# Reshaping a nanobody's loops against a NadR/Ttd14 AAA domain protein

The target is a bacterial NadR/Ttd14 AAA domain-containing protein.

Target sequence, possibly a single domain: MLDKINKRVVLAGGPSTGKTSIINKLKSKNFCCFDEAAREILDKFKLKGLEFKNDPYEISNEIFIKRDIDYNKANLLKCKKNVVFYDRGIHEITAYLNSINMSSDYWNNLPKKYIYDLIFIFNPWEEIYTKDENRIENFSDAKKISPFIHRVYEESGINLIEVPNIGINERINFILKNT

Starting nanobody, numbered sequentially like the target: QVQLQESGGGLVAAGGSLRLSCAASGNTSGIILVGWYRQAPGKERELVASIHSDGLPYYADSVKGRFTISRDNAKNTVYLAMASLKPEDTAVYYCAAMDLLNDYFGLTDPRSYNYWGQGTQVTVSS

Here is the predicted structure of the unmutated complex.
């Protein structure tokens, strides 16, 4: 049995919490990172001119497939310091659906099959809020989803660490020290 | 290293039913998605249904409520039950599968699927 299984570390949190800058910095330091699946999927729909019918289950299915692939690819990678960072985890699909009152037994039970090793939670931070053209979100929406994200990870029993609202380099150092 | 064999196609009257089978053989342990594409003459292939290894299904709008995809893991077989068939369902139906080693280009993009069957003809008469 290989003792060198990569530690699965999630950077969790709603949009406009500064996670993208952190992921980009980790990549520049040659860490293994998986990008935010939701942004990629939404970009594809917009570029193809596909009508968004506001079917959260269809979008959630695509995000799940991508995150499932990325979750399992960690077993195939040789990564710096035996760690892989994820820009959001499977559990946040459930959080999103709960936040819009579209929960289901399937989505409530699905995350139980996925065991991340460590969760860093990014909270909404007004001074760094950014409106993304591909995502119509604002600070209020980020605050709305945050408790649902906390809840799904707390219920999982996975080690959960809140990231302080400090500068980008200080947050990188905090994350690496605590990984 | 994965072979897919379709069966169950044929001629059926409008309003009728057919069940397609896709039997997988070889090293199937890494298969993540199995889907059914169809291609009518002069048309591009389109995904009509797929099923994730966890059981999560997808259906194209044109077949929702009429087609059902299911999986029998013991037989390594995926089924497409087609009911209320219409002449516009006439096509060659292809089974396709994706394993973990392939790149994912989206559920409906055929580049996501790296294994393909030879196809089975479904013809729906009016």
């Amino acid at each position: 049995m290989l003792d060198k299984i990569n530690k699965r570390v999630v950077l969790a949190g709603g949009p406009s919490t500064g996670k993208t800058s952190i992921i980009n910095k980790l990549k520049s330091k040659n860490f293994c990172c998986f990008d935010e699946a939701a942004r990629e999927i939404l970009d594809k729909f917009k570029l193809k001119g596909l009508e968004f019918k506001n079917d959260p289950y269809e979008i959630s299915n695509e995000i799940f497939i991508k995150r499932d692939i990325d979750y399992n690819k960690a077993n195939l990678l040789k990564c710096k310091k035996n760690v892989v960072f994820y820009d959001r985890g499977i559990h946040e699909i459930t959080a999103y659906l709960n936040s819009i009152n579209m929960s289901s037994d399937y989505w409530n039970n699905l995350p139980k099959k996925y065991i991340y090793d460590l969760i860093f939670i990014f909270n909404p931070w007004e001074e760094i809020y950014t409106k993304d053209e591909n995502r119509i979100e604002n600070f209020s929406d980020a605050k709305k989803i945050s408790p649902f994200i906390h809840r799904v990870y707390e219920e999982s029993g996975i080690n959960l660490i809140e990231v302080p609202n400090i500068g980008i380099n200080e947050r990188i150092n905090f994350i690496l020290k605590n990984t | 290293q994965v072979q897919l064999q379709e069966s169950g196609g044929g001629l059926v009257a409008a309003g009728g039913s057919l069940r397609l089978s896709c039997a997988a053989s070889g090293n199937t342990s890494g298969i993540i998605l199995v889907g059914w594409y169809r291609q009518a003459p002069g048309k591009e292939r389109e995904l009509v249904a797929s099923i994730h290894s966890d059981g999560l299904p997808y259906y194209a709008d044109s077949v929702k409520g009429r087609f059902t995809i299911s999986r029998d893991n013991a037989k390594n077989t995926v089924y497409l039950a087609m009911a209320s068939l219409k002449p516009e369902d006439t096509a060659v139906y292809y089974c396709a599968a994706m394993d973990l080693l392939n790149d994912y280009f989206g559920l409906t993009d055929p580049r996501s699927y790296n294994y393909w069957g030879q196809g089975t003809q479904v013809t729906v008469s009016s």

All structures and binding effects described here come from computation, and none has been observed in an experiment.

## CDR2 beside target D68

The first candidate makes the replacement S53H in the binder's CDR2, and the result is a predicted gain. The serine has no consistent partner on the target, whereas the histidine rests against target D68 and forms a hydrogen bond with it. The larger polar side chain probably spans a gap that serine cannot. Elsewhere, binder Y104 trades target K66 for I41, and binder L56 loses touch with target F64. S53H becomes part of the running best.

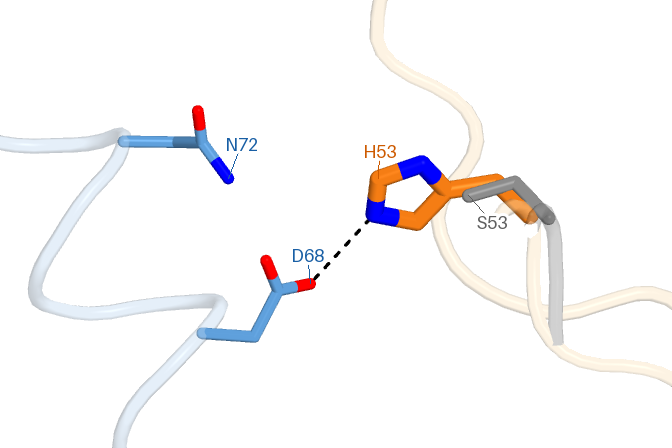
S53H beside target D68 and N72, with the old side chain in gray, the new one in orange and target residues in blue. The close-ups each come from a single predicted structure, whose polar contacts are dashed; some don't hold up in repeat predictions, and the text doesn't count them.

## Nonpolar contacts along the target's helices

L33Q+G106S, which alters CDR1 and CDR3, is strongly disfavored by the calculation. In the running best, binder L33 lies against target I65, while binder G106 only grazes target K44 and E62. The candidate cannot be placed reliably on the target, so its new contacts are unknown. A polar amide may be a poor partner for isoleucine, or the loop may need its glycine, but this pair cannot separate the two effects.

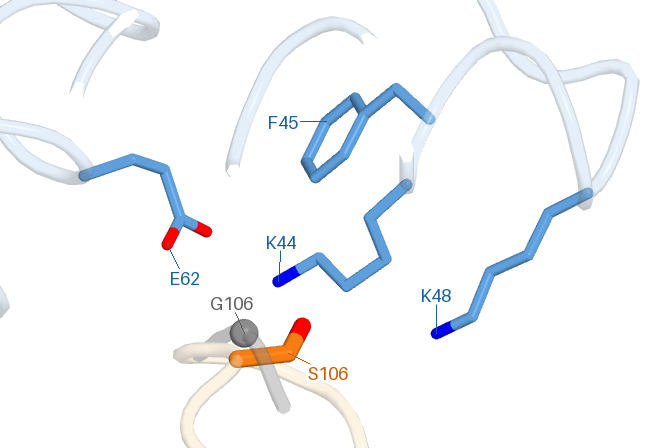
G106S superimposed on the earlier design's pose, near target K44, F45, K48 and E62.

With L100F+Y104K, both in CDR3, predicted binding is much weaker. Binder L100 normally fits among target I69, N72, K73 and L76. Binder Y104 covers target I41, I65 and I69 and hydrogen-bonds to E62. No dependable arrangement emerges for the candidate. Lysine lacks the broad ring that suits those isoleucines, and phenylalanine is bulkier than leucine, so either could be responsible.

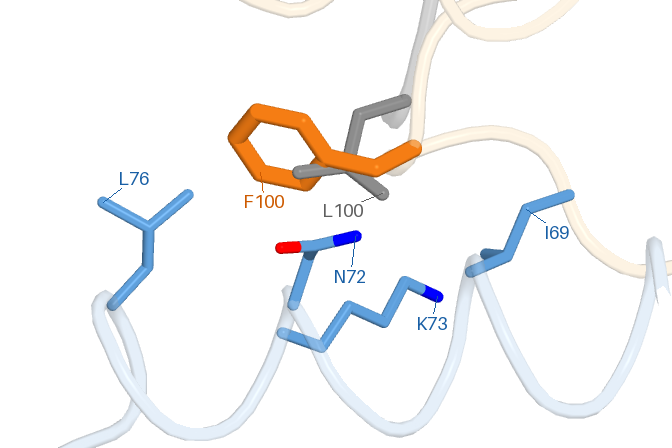
L100F among target I69, N72, K73 and L76.

L56F+G106K gives a large predicted loss. Before the change, L56 in CDR2 sits against target N61 and Y106, and binder G106 lies at the fringe of target K44 and E62. Both replacements add bulk close to the target, so crowding is plausible, although the modelled complex is too uncertain to show it.

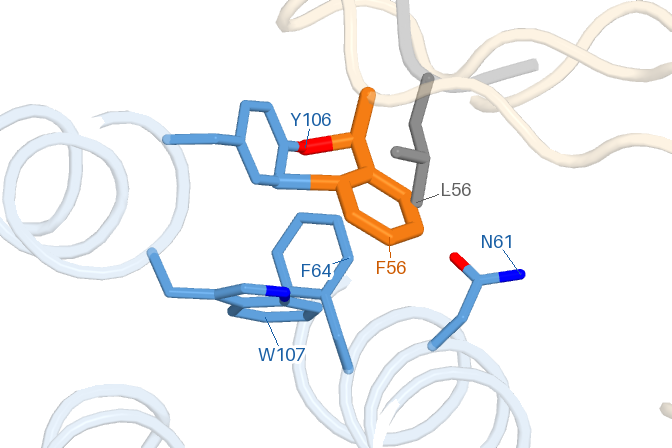
L56F with target N61, F64, Y106 and W107.

On its own, L100Y is disfavored by the calculation. The tyrosine keeps the leucine's contacts with target I69 and N72 but gives up those with K73 and L76. A flat ring seems to follow this stretch of helix less well than a branched aliphatic side chain does. The running best still carries only S53H.

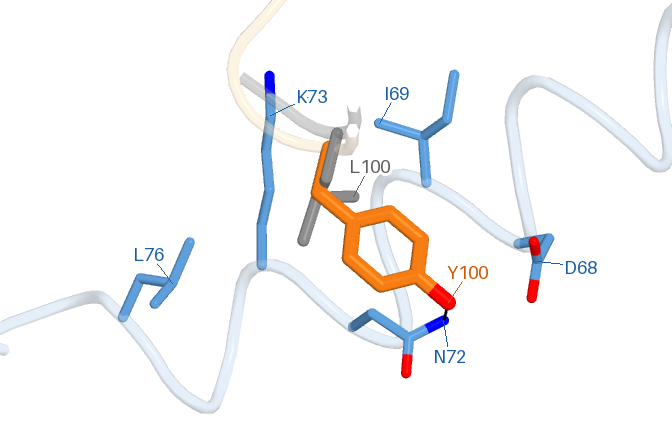
L100Y alongside target D68, I69, N72, K73 and L76.

## Binder position 54 and the middle of CDR3

Next comes L33M+D54R, and predicted binding is stronger. In CDR1, methionine meets target I65 just as leucine does. In CDR2, the old aspartate touches target F64, hydrogen-bonds to Y106 and forms a salt bridge with K113. The arginine instead lies along target K113 and Y114 and makes a backbone hydrogen bond with K113.

Giving up a salt bridge sounds costly, but arginine's long side chain offers packing surface that may compensate. The neighbors adjust too. Binder L56 gains a backbone hydrogen bond with target Y106 and leaves N61, binder L107 reaches target I65, and binder M98 and L100 lose target I69. This candidate cannot assign the gain to either replacement, and both are carried forward.

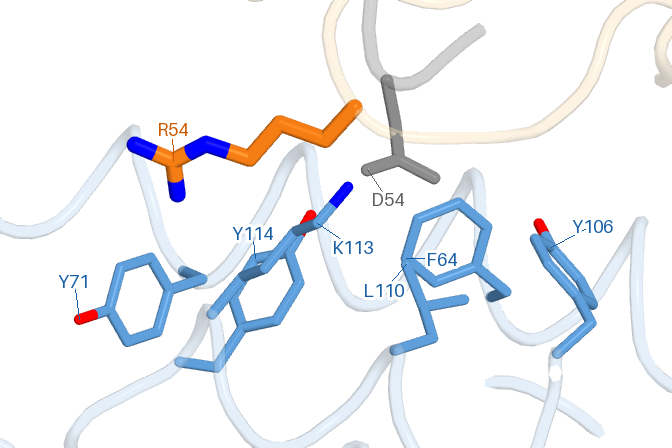
D54R surrounded by target F64, Y71, Y106, L110, K113 and Y114.

The calculation strongly disfavors R54Y+Y104R. It removes the new binder arginine from target K113 and Y114, and it also removes the binder tyrosine that spans target I41, I65, K66 and I69, with hydrogen bonds to E62 and, through backbone, K44. There is no trustworthy model of what replaces these contacts. A charged group may suit the isoleucine-rich patch poorly, though R54Y could also contribute.

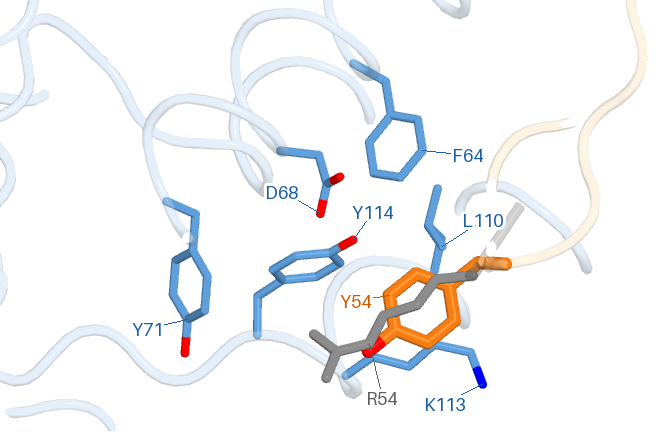
R54Y near target F64, D68, Y71, L110, K113 and Y114.

G106S, now made alone, brings a large predicted loss. The binder's glycine only brushes target F45 and E62, yet with serine the complex has no convincing placement. Those faint contacts do not explain the result. Glycine can adopt backbone angles and fit spaces that other residues cannot, so it may let CDR3 take the shape its neighbors need. G106S could also account for the loss with L33Q+G106S, which leaves the effect of L33Q unknown.

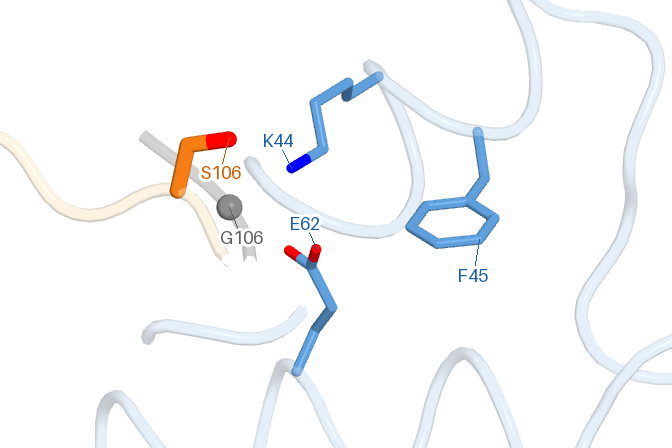
G106S next to target K44, F45 and E62.

## CDR1 and CDR3 around target I69

For S29V+I32R in CDR1, predicted binding is far weaker. Binder S29 skims target M1, and the valine finds no lasting partner. Binder I32 rests on target I69, while the arginine forms a salt bridge with D68 instead.

That bridge comes with other changes. Binder H53 loses both its hydrogen bond and its packing with target D68, and binder R54 loses its backbone hydrogen bond with target K113 as their positive charges draw close. Binder M98 and L100 regain target I69, but apparently this is not enough. One reading is that the new arginine competes for a carboxylate that already has a good partner.

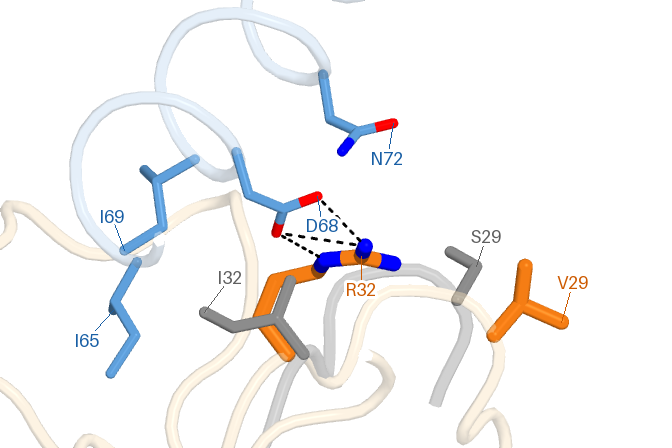
S29V+I32R, shown with target I65, D68, I69 and N72.

L100A+Y104L is heavily disfavored by the calculation. In the running best, binder L100 leans on target K73 and L76, and binder Y104 joins the target's isoleucine patch to E62. Both replacements are nonpolar but smaller, and leucine has no hydroxyl to offer. The candidate's position is unresolved, but the result suggests that hydrophobic character alone is insufficient at one or both sites.

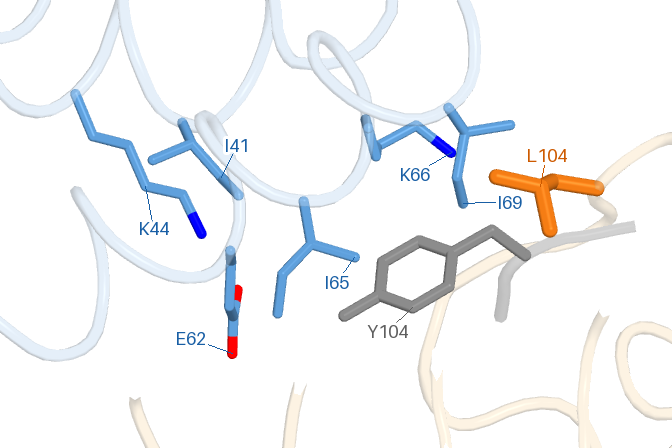
Y104L amid target I41, K44, E62, I65, K66 and I69.

The single replacement L100R produces a large predicted loss, with no reliable bound structure. It puts a positive charge where the binder's leucine meets target K73 and L76. Repulsion from the lysine and a poorer nonpolar fit are both plausible. Together with L100Y, this points to a site that prefers a compact aliphatic side chain.

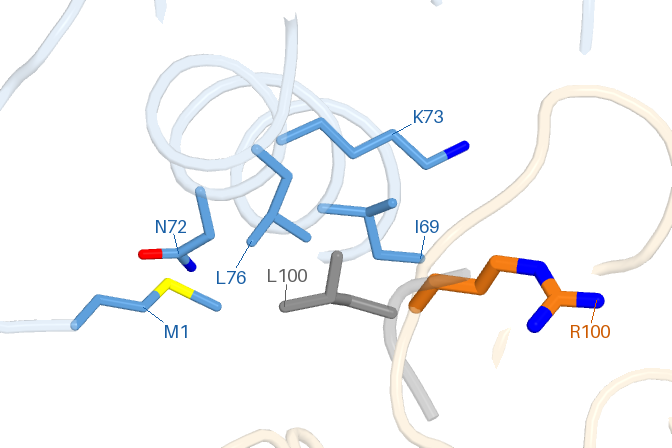
L100R overlaid on the earlier design's pose, with target M1, I69, N72, K73 and L76.

## CDR2 near target Y106

Predicted binding is much weaker with L56W+Y104L. Binder L56 lies against target Y106 and shares a backbone hydrogen bond with it, and tryptophan may be too large for that spot. However, the candidate also takes away the binder's Y104 ring and its hydrogen bond to target E62. Its contacts cannot be read with confidence, and either replacement could explain the loss.

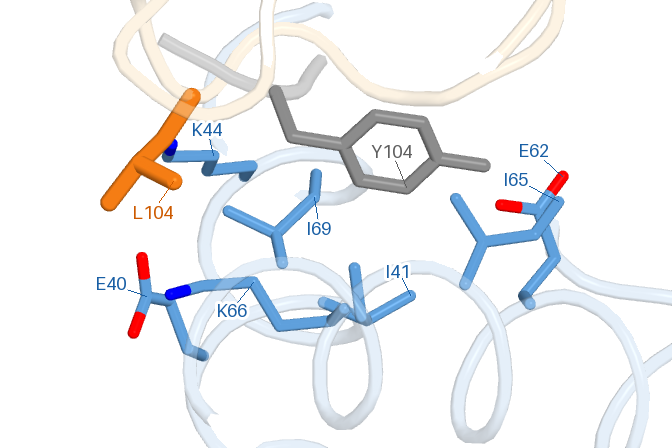
Y104L mapped onto the earlier design's pose, near target I41, K44, E62, I65, K66 and I69.

G55D+P57V, on either side of binder L56, is favored by the calculation. Neither position does much directly. The glycine grazes target F64 and Y106, the aspartate grazes only Y106, and neither proline nor valine holds a steady contact.

The visible changes are next door. Binder R54 now lies against target F64 and L110, loses its packing with Y114, and moves its backbone hydrogen bond from K113 to Y106. Binder L56 loses its own backbone bond with target Y106. Because glycine and proline strongly influence backbone shape, replacing them may reseat the loop. Both replacements join the running best, with their separate shares unknown.

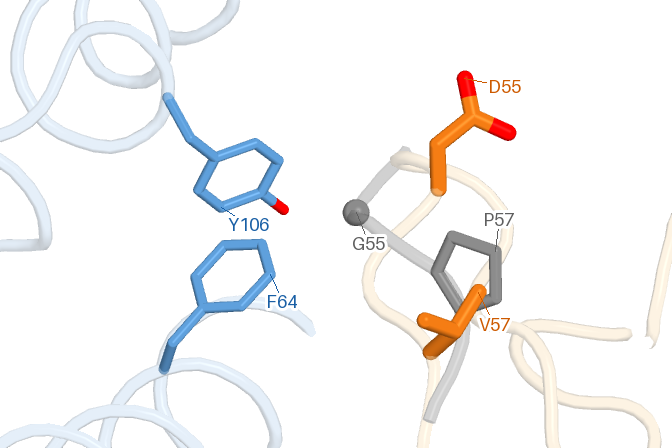
G55D+P57V beside target F64 and Y106.

## The flanks of CDR3

L107K+R111Q leaves predicted binding about the same. The lysine keeps the backbone hydrogen bond that binder L107 makes with target E62, adds salt bridges to target E58 and E62, and touches I65. The glutamine removes a positive charge near target K48 and makes no steady contact. These look like improvements, so the contacts do not explain the flat result. The cost of drawing charged groups out of water may offset them. The running best stays as it is.

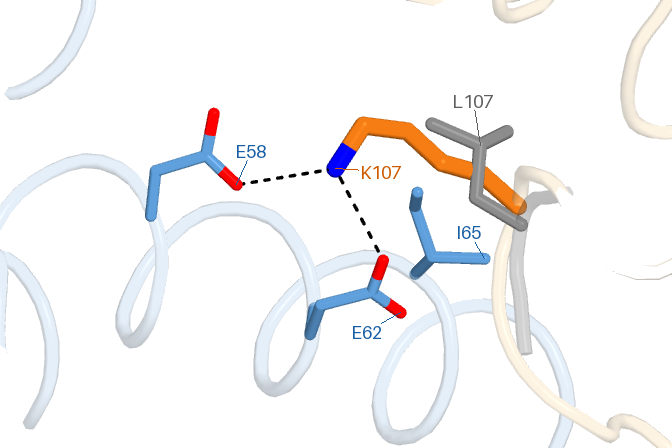
L107K with target E58, E62 and I65.

The calculation is essentially indifferent to L101T. Binder L101 rests against target L76, whereas threonine only skims K73 and L76. This contact appears dispensable, in contrast to the sensitivity of neighboring binder L100. The replacement is not kept.

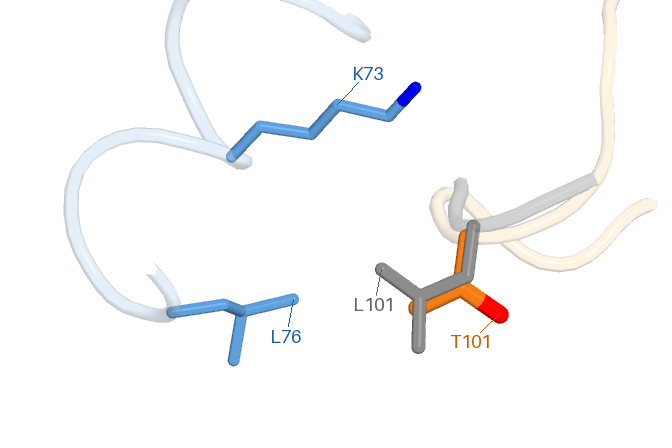
L101T near target K73 and L76.

R111D yields neither a clear predicted gain nor a loss. Reversing the binder's charge turns a like-charge encounter with target K48 into a salt bridge. Binder F105 exchanges its backbone hydrogen bond with target K48 for packing against K44 and K48, and binder L107 meets target I65. Since the glutamine candidate is also level, charge at position 111 seems to matter little. The running best keeps its arginine.

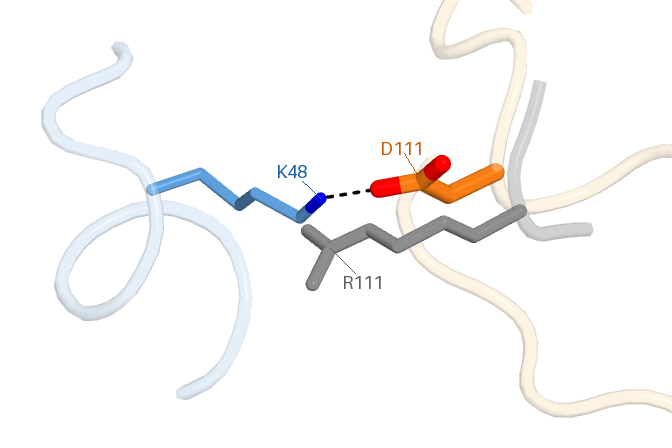
R111D next to target K48.

## Contacts around target F64 and I65

M33L restores the original CDR1 residue, and predicted binding is practically unchanged. Both side chains sit against target I65, and with leucine, binder M98 also reaches target I69. This suggests that D54R supplies the earlier gain from L33M+D54R, although CDR2 has changed since then. Methionine stays in the running best.

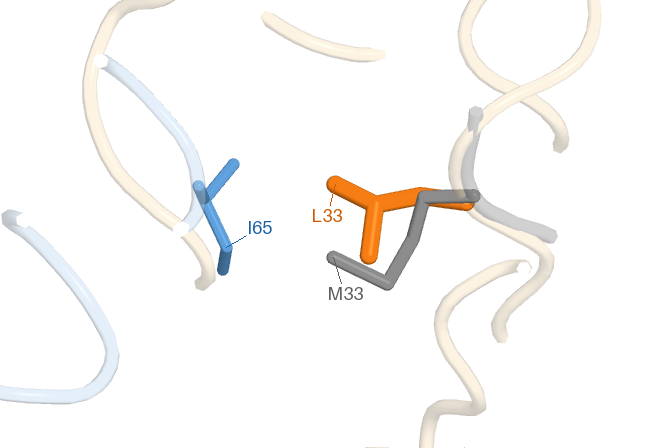
M33L beside target I65.

With L56S+L107A, the predicted loss is large. Binder L56 now nestles against target N61, F64 and Y106, and binder L107 makes its backbone hydrogen bond with target E62. No credible complex is found once both are shortened. Serine would cover the aromatic surface poorly, while alanine could in principle keep a backbone bond. That makes L56S the likelier cause, but it is not tested alone.

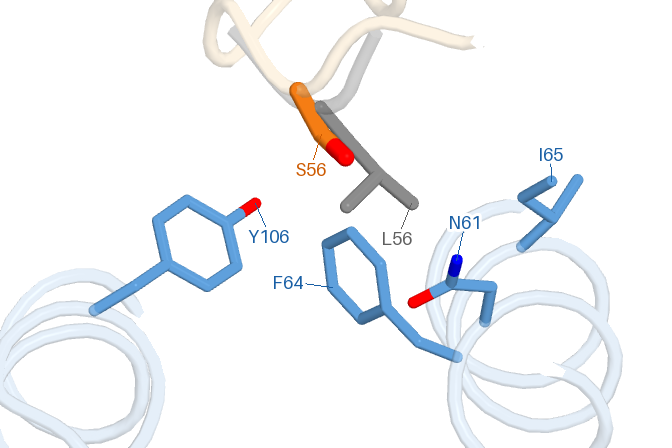
L56S placed on the earlier design's pose, with target N61, F64, I65 and Y106.

## The whole interface

The best design overall carries L33M+S53H+D54R+G55D+P57V. Its predicted binding is much stronger than that of the starting nanobody, and its interface is modelled with confidence.

Final sequence: QVQLQESGGGLVAAGGSLRLSCAASGNTSGIIMVGWYRQAPGKERELVASIHHRDLVYYADSVKGRFTISRDNAKNTVYLAMASLKPEDTAVYYCAAMDLLNDYFGLTDPRSYNYWGQGTQVTVSS

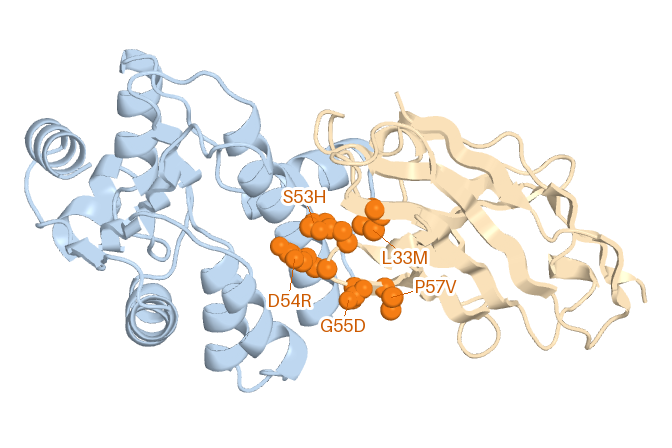
The final complex, with the target in pale blue, the binder in pale orange and the side chains that differ from the start as orange spheres.

In CDR2, the predictions favor a histidine at binder position 53, which joins H52 in hydrogen bonding to target D68. They also favor designs with a long arginine at 54, which lies against target F64, L110 and K113 despite the nearby like charge, and hydrogen-bonds to Y106 and Y114. Binder D55 and V57 are favored as a pair, probably through loop shape. Between them, a leucine at 56 covers target N61, F64 and Y106.

In CDR3, the calculation prefers leucine at binder position 100 to tyrosine or arginine, and glycine at 106 to serine. Binder Y104 supplies both a ring for the target's isoleucines and a hydroxyl for its E62. Every candidate that replaces binder Y104 or L56 is strongly disfavored, though each also carries a second replacement. In CDR1, the favored designs keep nonpolar side chains, with isoleucine at 32 against target I69 and either leucine or methionine at 33 against target I65.

Binder positions 101 and 111 look tolerant, and extra salt bridges from 107 or 111 bring no predicted gain. The predictions therefore favor preserving the size and shape of the central nonpolar side chains and keeping the glycine at 106, while avoiding new charges that intrude on those contacts or compete for target D68.